Client: Which surface does this 78-residue minibinder cover on its target, the dehydratase medium subunit from Aneurinibacillus?

The target is: MPVLSEKGTGEKVLNDIFAGLEEEGVPFFHIEGAECDVWELGRHAATLSPLDVGIGVGKDGGSAICHIKLARGSPYLFEPASGRTTGQNAARLVKGMPFKKGKGV

The starting binder is: SNYSFSDPEVIELARLLSSINMRLWSINDRDEAAIRRFLSTPEAQRAITLIKKLRKNGVTIDLRGFPRRARELMEALV

Modelled complex:
Amino acid sequence: MPVLSEKGTGEKVLNDIFAGLEEEGVPFFHIEGAECDVWELGRHAATLSPLDVGIGVGKDGGSAICHIKLARGSPYLFEPASGRTTGQNAARLVKGMPFKKGKGV
Amino acid sequence: SNYSFSDPEVIELARLLSSINMRLWSINDRDEAAIRRFLSTPEAQRAITLIKKLRKNGVTIDLRGFPRRARELMEALV
């Protein structure tokens, strides 16, 4: 699963997302880009993903979990305060499992 | 330097890493010879070249989600 972040995204936010992906056992990698819209990052990540799901992370700590089937729309899930549950829910979307409760949906 | 996700080399690397990561997870991570054979392929070598180049230009590329031994062997080559 690609995790694409805007330059200046906090290390703690990213490490928390990675911990959620590791807990769920989903392969991932991370690339930090220049300034870019978080929804665009999530869409790019989804289009590159062999698992159909990708994560965009913004410098303000927000994230977009995107699915390739929704490439022309809102992110599947937007989290204004990303954390461990962000990574868990992205992985659960890959597996077709129910989302864990966190902030937002 | 500031790279965007419209940069052709960043896009190419993201495609390569997506493919390589999935293929590495299909290899027994204790089978170092199999991992090294895969890393010798043109696809894996192109990814290693791009990681070196983009990291030298200040792009953050983190392989933390790769299998542990495969990541260690890749990082030794970059």
């Amino acid at each position: 699963m690609p995790v694409l972040s805007e330059k200046g995204t906090g290390e703690k936010v990213l490490n928390d997302i990675f911990a959620g992906l590791e807990e769920e056992g989903v392969p991932f990698f991370h690339i930090e880009g220049a300034e870019c819209d978080v929804w665009e990052l999530g869409r790019h990540a989804a289009t590159l993903s062999p698992l159909d799901v990708g994560i965009g992370v913004g410098k303000d700590g927000g994230s977009a979990i995107c699915h390739i089937k929704l490439a022309r729309g809102s992110p599947y899930l937007f989290e204004p305060a990303s954390g461990r549950t962000t990574g868990q829910n992205a992985a659960r979307l890959v597996k077709g499992m129910p989302f864990k409760k966190g902030k937002g949906v | 330097s500031n790279y965007s996700f419209s940069d052709p080399e960043v896009i190419e690397l993201a495609r390569l890493l997506s493919s390589i990561n999935m293929r590495l997870w299909s290899i027994n991570d204790r089978d170092e010879a199999a991992i090294r054979r895969f890393l010798s392929t043109p696809e894996a070598q192109r990814a290693i070249t791009l990681i070196k180049k983009l990291r030298k230009n200040g792009v953050t590329i983190d392989l933390r989600g790769f299998p542990r031994r495969a990541r260690e062997l890749m990082e030794a080559l970059v």

Consultant: It covers the target strand from F28 to G33 and a neighbouring helix bearing L41, H44 and L48. The binder's first helix lies across this surface, while a binder loop makes backbone hydrogen bonds along the strand. All structures and outcomes here are computed predictions, with no binding measurements behind them.

Client: What happens in round one, when the binder takes L17A and F66A?

Consultant: It ranks far lower than the start. Both original side chains rest against target F29, and the variant cannot be placed reliably. Two alanines probably leave that ring poorly covered, though neither mutation can be blamed alone.

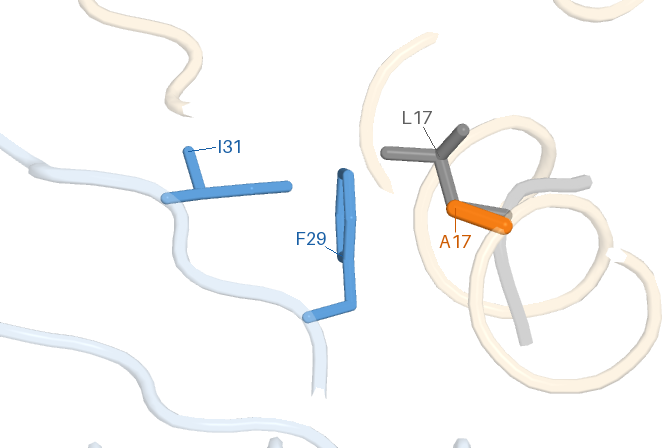
L17A is shown near target F29 and I31, with the old side chain gray, the new one orange and target residues blue. Throughout, dashed lines are the polar contacts of just the one model drawn; some don't hold up in repeat predictions, and the text doesn't count them.

Client: And L17I by itself?

Consultant: The predicted effect is strongly negative, with no dependable binding arrangement. Isoleucine matches leucine in size and greasiness but branches nearer the backbone, so shape seems to matter against target F29.

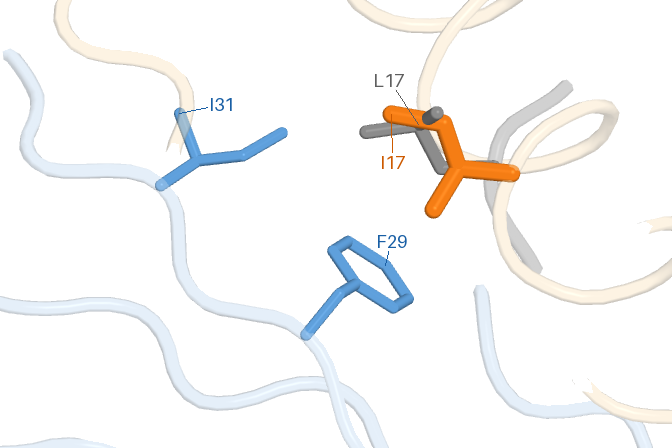
L17I appears beside target F29 and I31.

Client: What about F5Y, A14Y and M22I together?

Consultant: They underperform badly in silico. Binder F5 nestles among target L4, I31, G33, L41 and H44, A14 grazes target F29, I31 and L48, and M22 meets target P27, P50 and L51. The new contacts are uncertain, but either tyrosine could crowd this largely nonpolar surface.

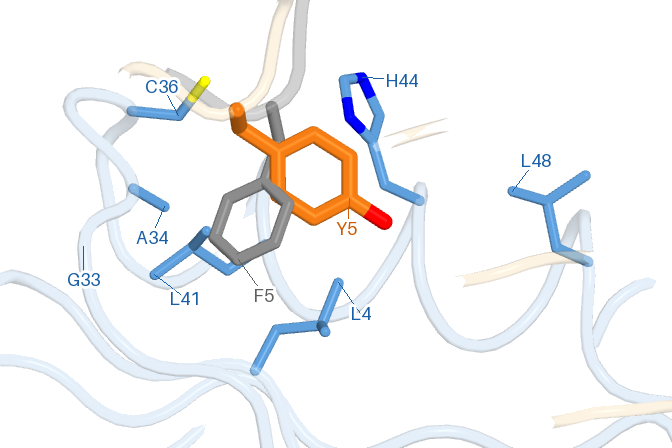
F5Y is drawn among target residues including L4, L41 and H44.

Client: How do S18K and N21H fare?

Consultant: That variant is expected to be a much weaker binder. S18 and N21 hydrogen-bond to the target backbone at L48 and F28, respectively. Larger replacements may not fit so close to the main chain, although no trustworthy placement emerges to confirm it.

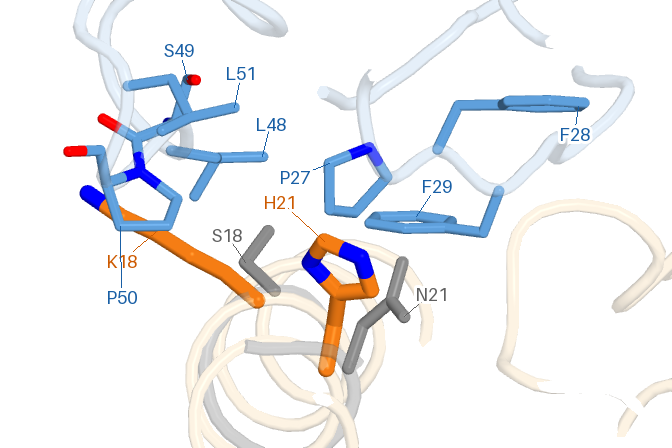
S18K and N21H are overlaid on the earlier pose, near target F28, L48 and P50.

Client: And R15H with M22V?

Consultant: The pair ranks lower. Histidine keeps arginine's contact with target L48, but valine reaches only target P50, giving up P27 and L51, presumably because it is shorter. Binder N2 also loses its hydrogen bond to target K7, and binder R64 its salt bridge to target E22.

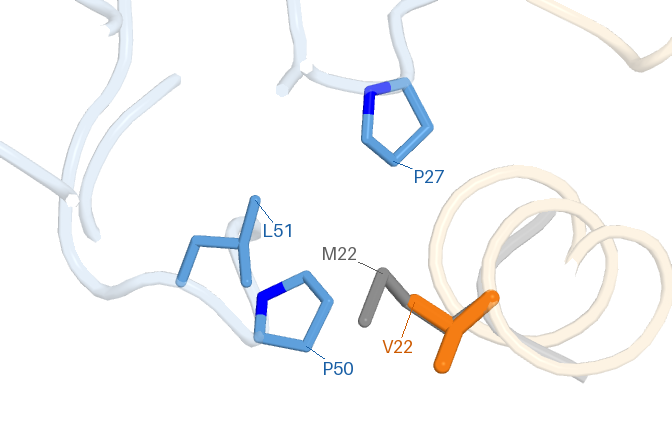
M22V is shown with target P27, P50 and L51.

Client: What do I61H and R64S do in the loop?

Consultant: Their predicted effect is sharply negative, leaving the binder's position unresolved. I61 lies against target I31, while R64 touches target F18 and F28, hydrogen-bonds to N15 and pairs with E22. Polar histidine may suit I31 poorly, and serine lacks arginine's reach.

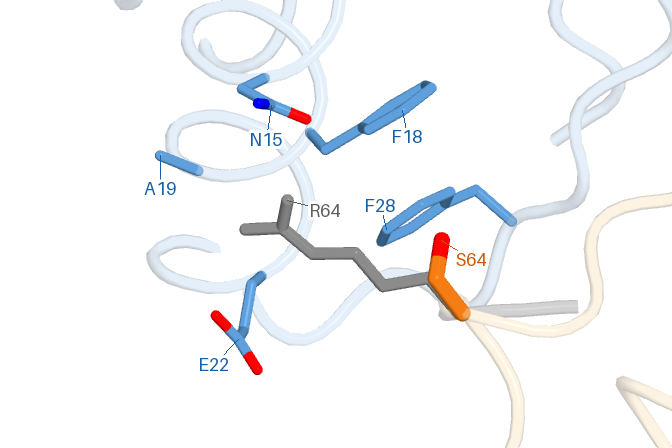
R64S is drawn with target N15, F18, E22 and F28.

Client: Does Y3H change anything?

Consultant: It ranks about the same, so the start remains the current lead. Either residue bonds to target A34 backbone to backbone, which probably explains the tolerance. Binder F5 adds a contact with target E32, without evident benefit.

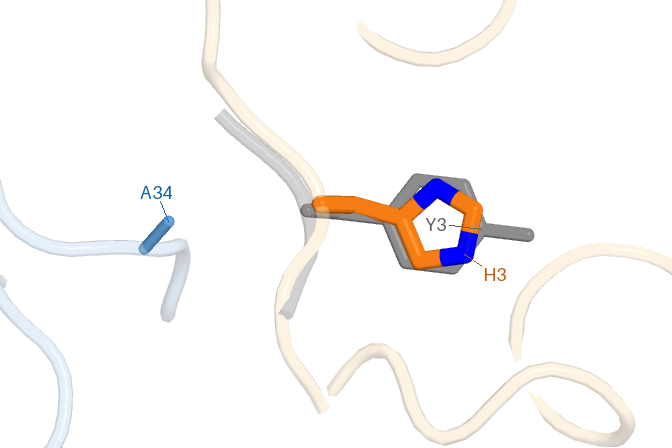
Y3H appears beside target A34.

Client: What about G65Q?

Consultant: It underperforms heavily in silico, and its placement is unreliable. Binder G65 makes a backbone hydrogen bond with target F28. Glycine may allow a bend or close approach that glutamine cannot.

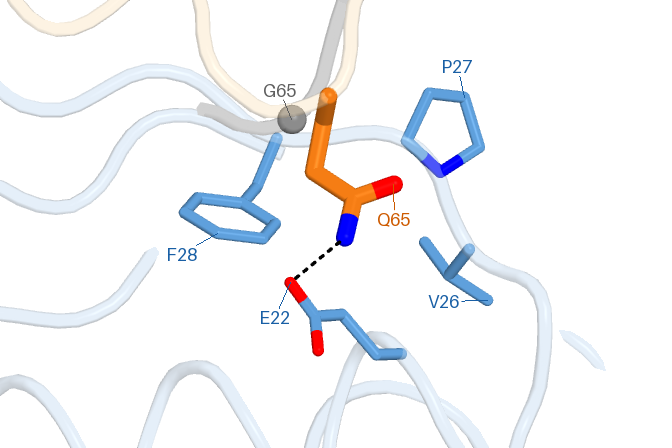
G65Q is shown near target E22, V26, P27 and F28.

Client: Round nine is D62E. How does it compare?

Consultant: It ranks higher and becomes the current lead. Both acids lie against target H30 and bond to its backbone, while binder R64 now also nestles against target E22. The extra methylene may help the loop settle, but the contacts explain little of the gain.

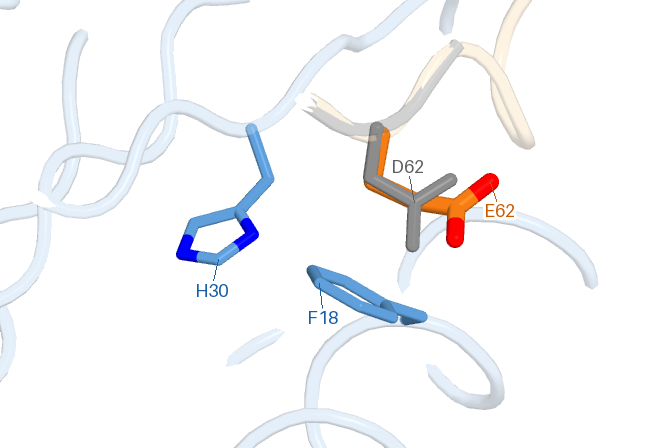
D62E is drawn with target F18 and H30.

Client: With E62 carried forward, what do A14E and R64Y do?

Consultant: A far weaker binder is expected, with no clear docking arrangement. Glutamate may bury a charge where A14 skims target F29, I31 and L48, and tyrosine cannot reproduce R64's salt bridge to target E22. Either could contribute.

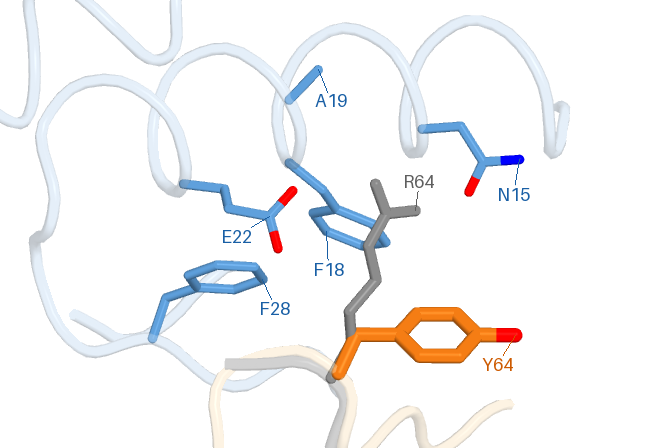
R64Y appears with target N15, F18, E22 and F28.

Client: And N2V with N21S?

Consultant: These rank far below the current lead. Binder position 2 goes from having no stable partner to brushing target E35, C36 and D37. Serine loses N21's hydrogen bond to the target F28 backbone, and binder M22 leaves target P27. The missing bond is a plausible cause, though it is not isolated.

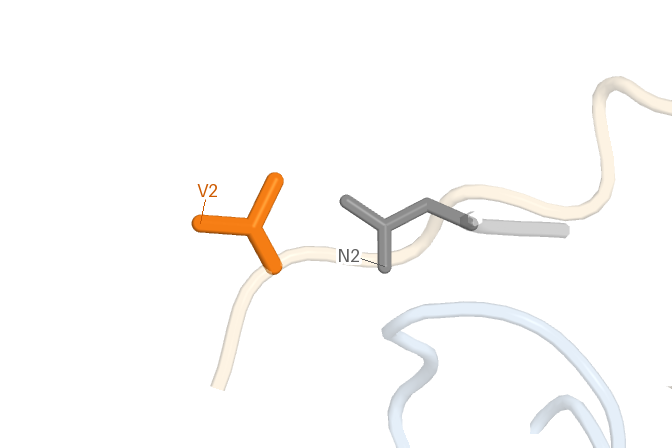
N2V is shown with the old binder overlaid on the new pose and no target residue close enough to draw.

Client: What does R64F do alone?

Consultant: The predicted effect is negative. Phenylalanine still meets target F18 and F28 but gives up the links to N15 and E22. Binder A14 gains contact with target F29, and E62 a hydrogen bond to target H30, apparently too little to compensate.

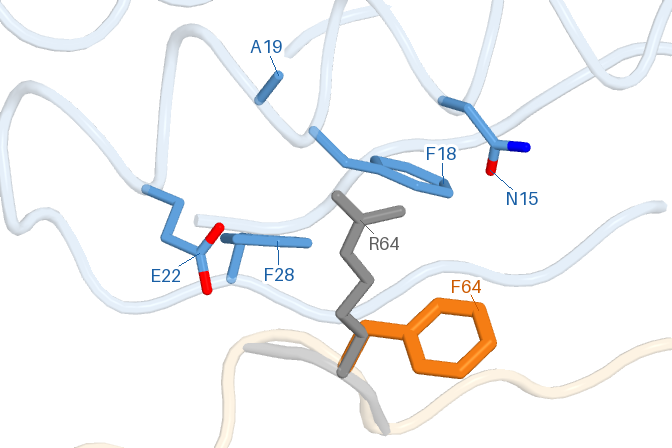
R64F is drawn among target N15, F18, E22 and F28.

Client: How about A14F, T60H and R64T?

Consultant: The trio ranks much lower, and its contacts cannot be read with confidence. In the current lead, T60 pairs with target E32 through the backbone, R64 bridges to target E22, and A14 just reaches target F29, I31 and L48. Every enlargement at binder position 14 so far accompanies a large drop, suggesting limited room, but always alongside other mutations.

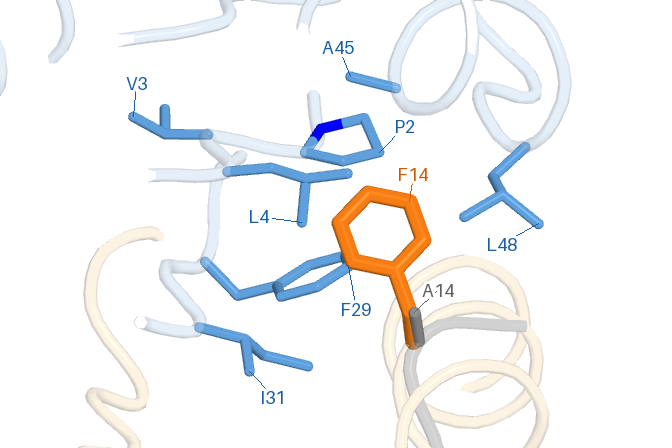
A14F is overlaid on the earlier pose, near target F29, I31, A45 and L48.

Client: What comes of W25V, E62I and R64S?

Consultant: They underperform in silico. Valine retains the contact with target P27, and isoleucine those with target H30, but serine trades arginine's whole network for a glancing touch on target F28. Binder N21 also replaces M22 against target P27. Uncovering target F18 and losing the polar links may account for the decline.

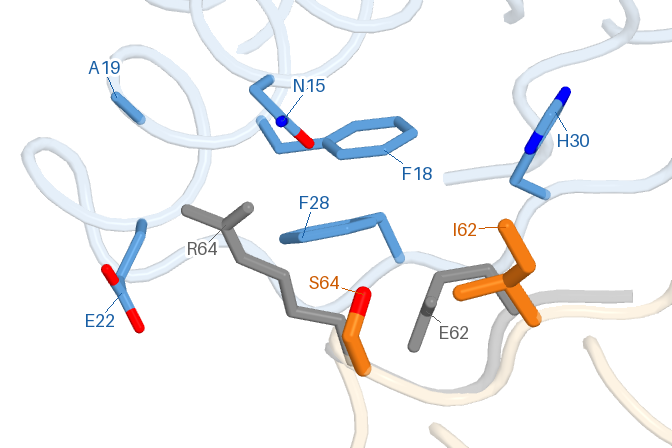
R64S and E62I appear with target N15, F18, E22, F28 and H30.

Client: And F5V, R15L and R64P?

Consultant: This combination outperforms the current lead in silico and replaces it. Binder V5 keeps target L4 and L41, leaves I31 and G33, and gains contacts and backbone hydrogen bonds with E35 and H44. Binder L15 settles against target L48, which arginine only grazes. Binder P64 covers target F18 and F28 without arginine's polar links, perhaps stiffening the loop.

Elsewhere, binder S1 and S4 gain hydrogen bonds to target K7 and E35, and binder I11 meets target H44, while binder L13 and M22 lose target I31 and P27. A reseated N-terminus may outweigh the losses, but no single mutation can take the credit.

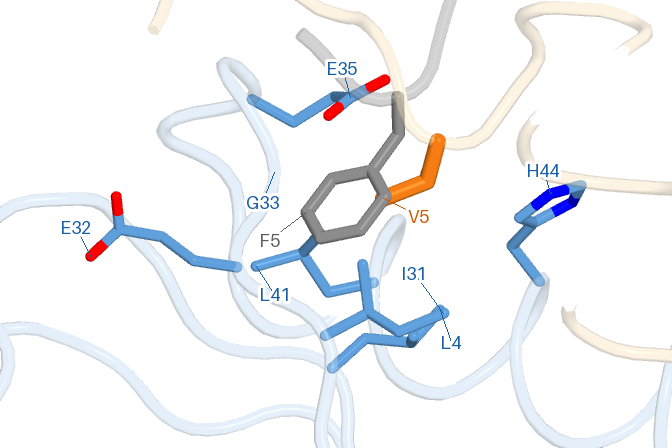
F5V is shown with target L4, I31, E35, L41 and H44.

Client: Building on that, what about I11V and T60V?

Consultant: The predicted effect is positive, and both join the current lead. Binder position 11 now only skims target H44 and L48, while V60 keeps threonine's contact and backbone bond with target E32. Valine suits an extended backbone, but these contacts do not explain the improvement.

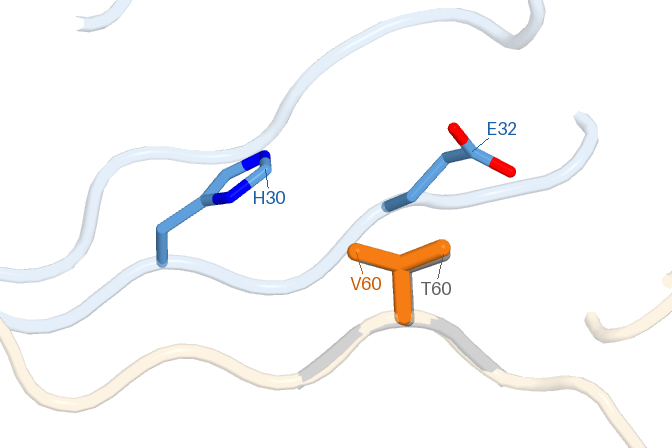
T60V is drawn beside target H30 and E32.

Client: And E62N?

Consultant: The ranking is essentially unchanged, so E62 stays. Asparagine preserves the contact and hydrogen bonds with target H30, suggesting that a negative charge is unnecessary here. Since it is about as short as aspartate, length alone is also a doubtful explanation for the earlier gain.

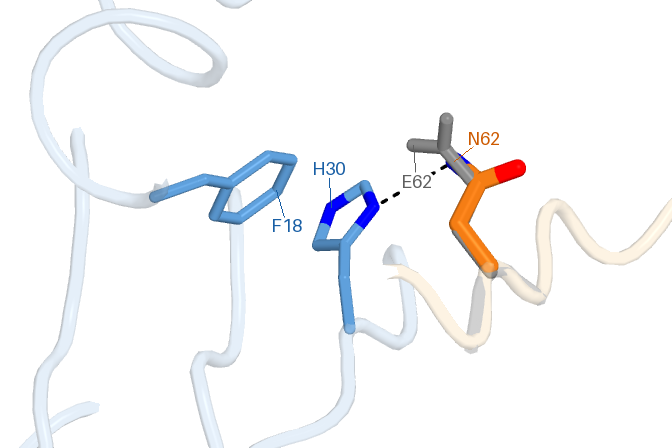
E62N appears with target F18 and H30.

Client: Which design is best overall?

Consultant: The one carrying F5V, I11V, R15L, T60V, D62E and R64P. It is expected to be a much stronger binder than the start, and its interface is confidently predicted.

Its sequence is: SNYSVSDPEVVELALLLSSINMRLWSINDRDEAAIRRFLSTPEAQRAITLIKKLRKNGVVIELPGFPRRARELMEALV

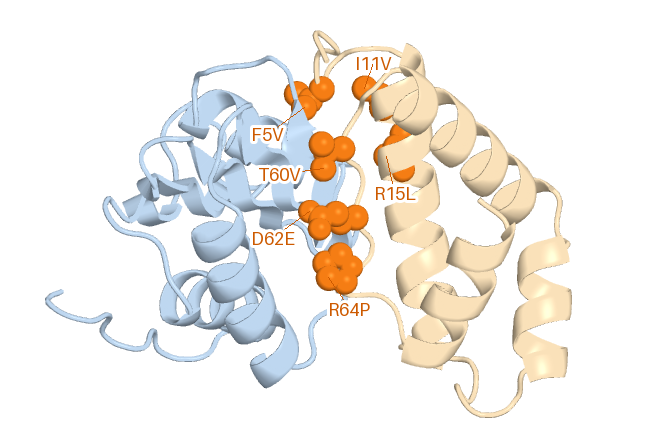
The final complex has the target in pale blue, the binder in pale orange and side chains that differ from the start as orange spheres.

Client: So what does this target want from a binder?

Consultant: The predictions favor a loop whose backbone pairs with target E32, H30 and F28 through binder positions 60, 62 and 65. That means valine at 60, glutamate or asparagine at 62 and glycine at 65, with nonpolar I61 against target I31. Binder position 64 covers target F18 and F28, as arginine with its polar links or as proline alongside V5 and L15. In that combination, the N-terminus also hydrogen-bonds to target K7, E35 and H44.

On the binder helix, they favor leucine at 17 against target F29, leucine at 15 against target L48, and compact polar S18 and N21 bonding to the target backbone, with M22 and W25 covering target P50 and P27.

The clearest things to avoid are isoleucine at 17, glutamine at 65 and phenylalanine at 64. Bulk or charge at 14 and replacements at 18, 21, 22 or 61 also look unfavorable, though that evidence comes only from combined mutations.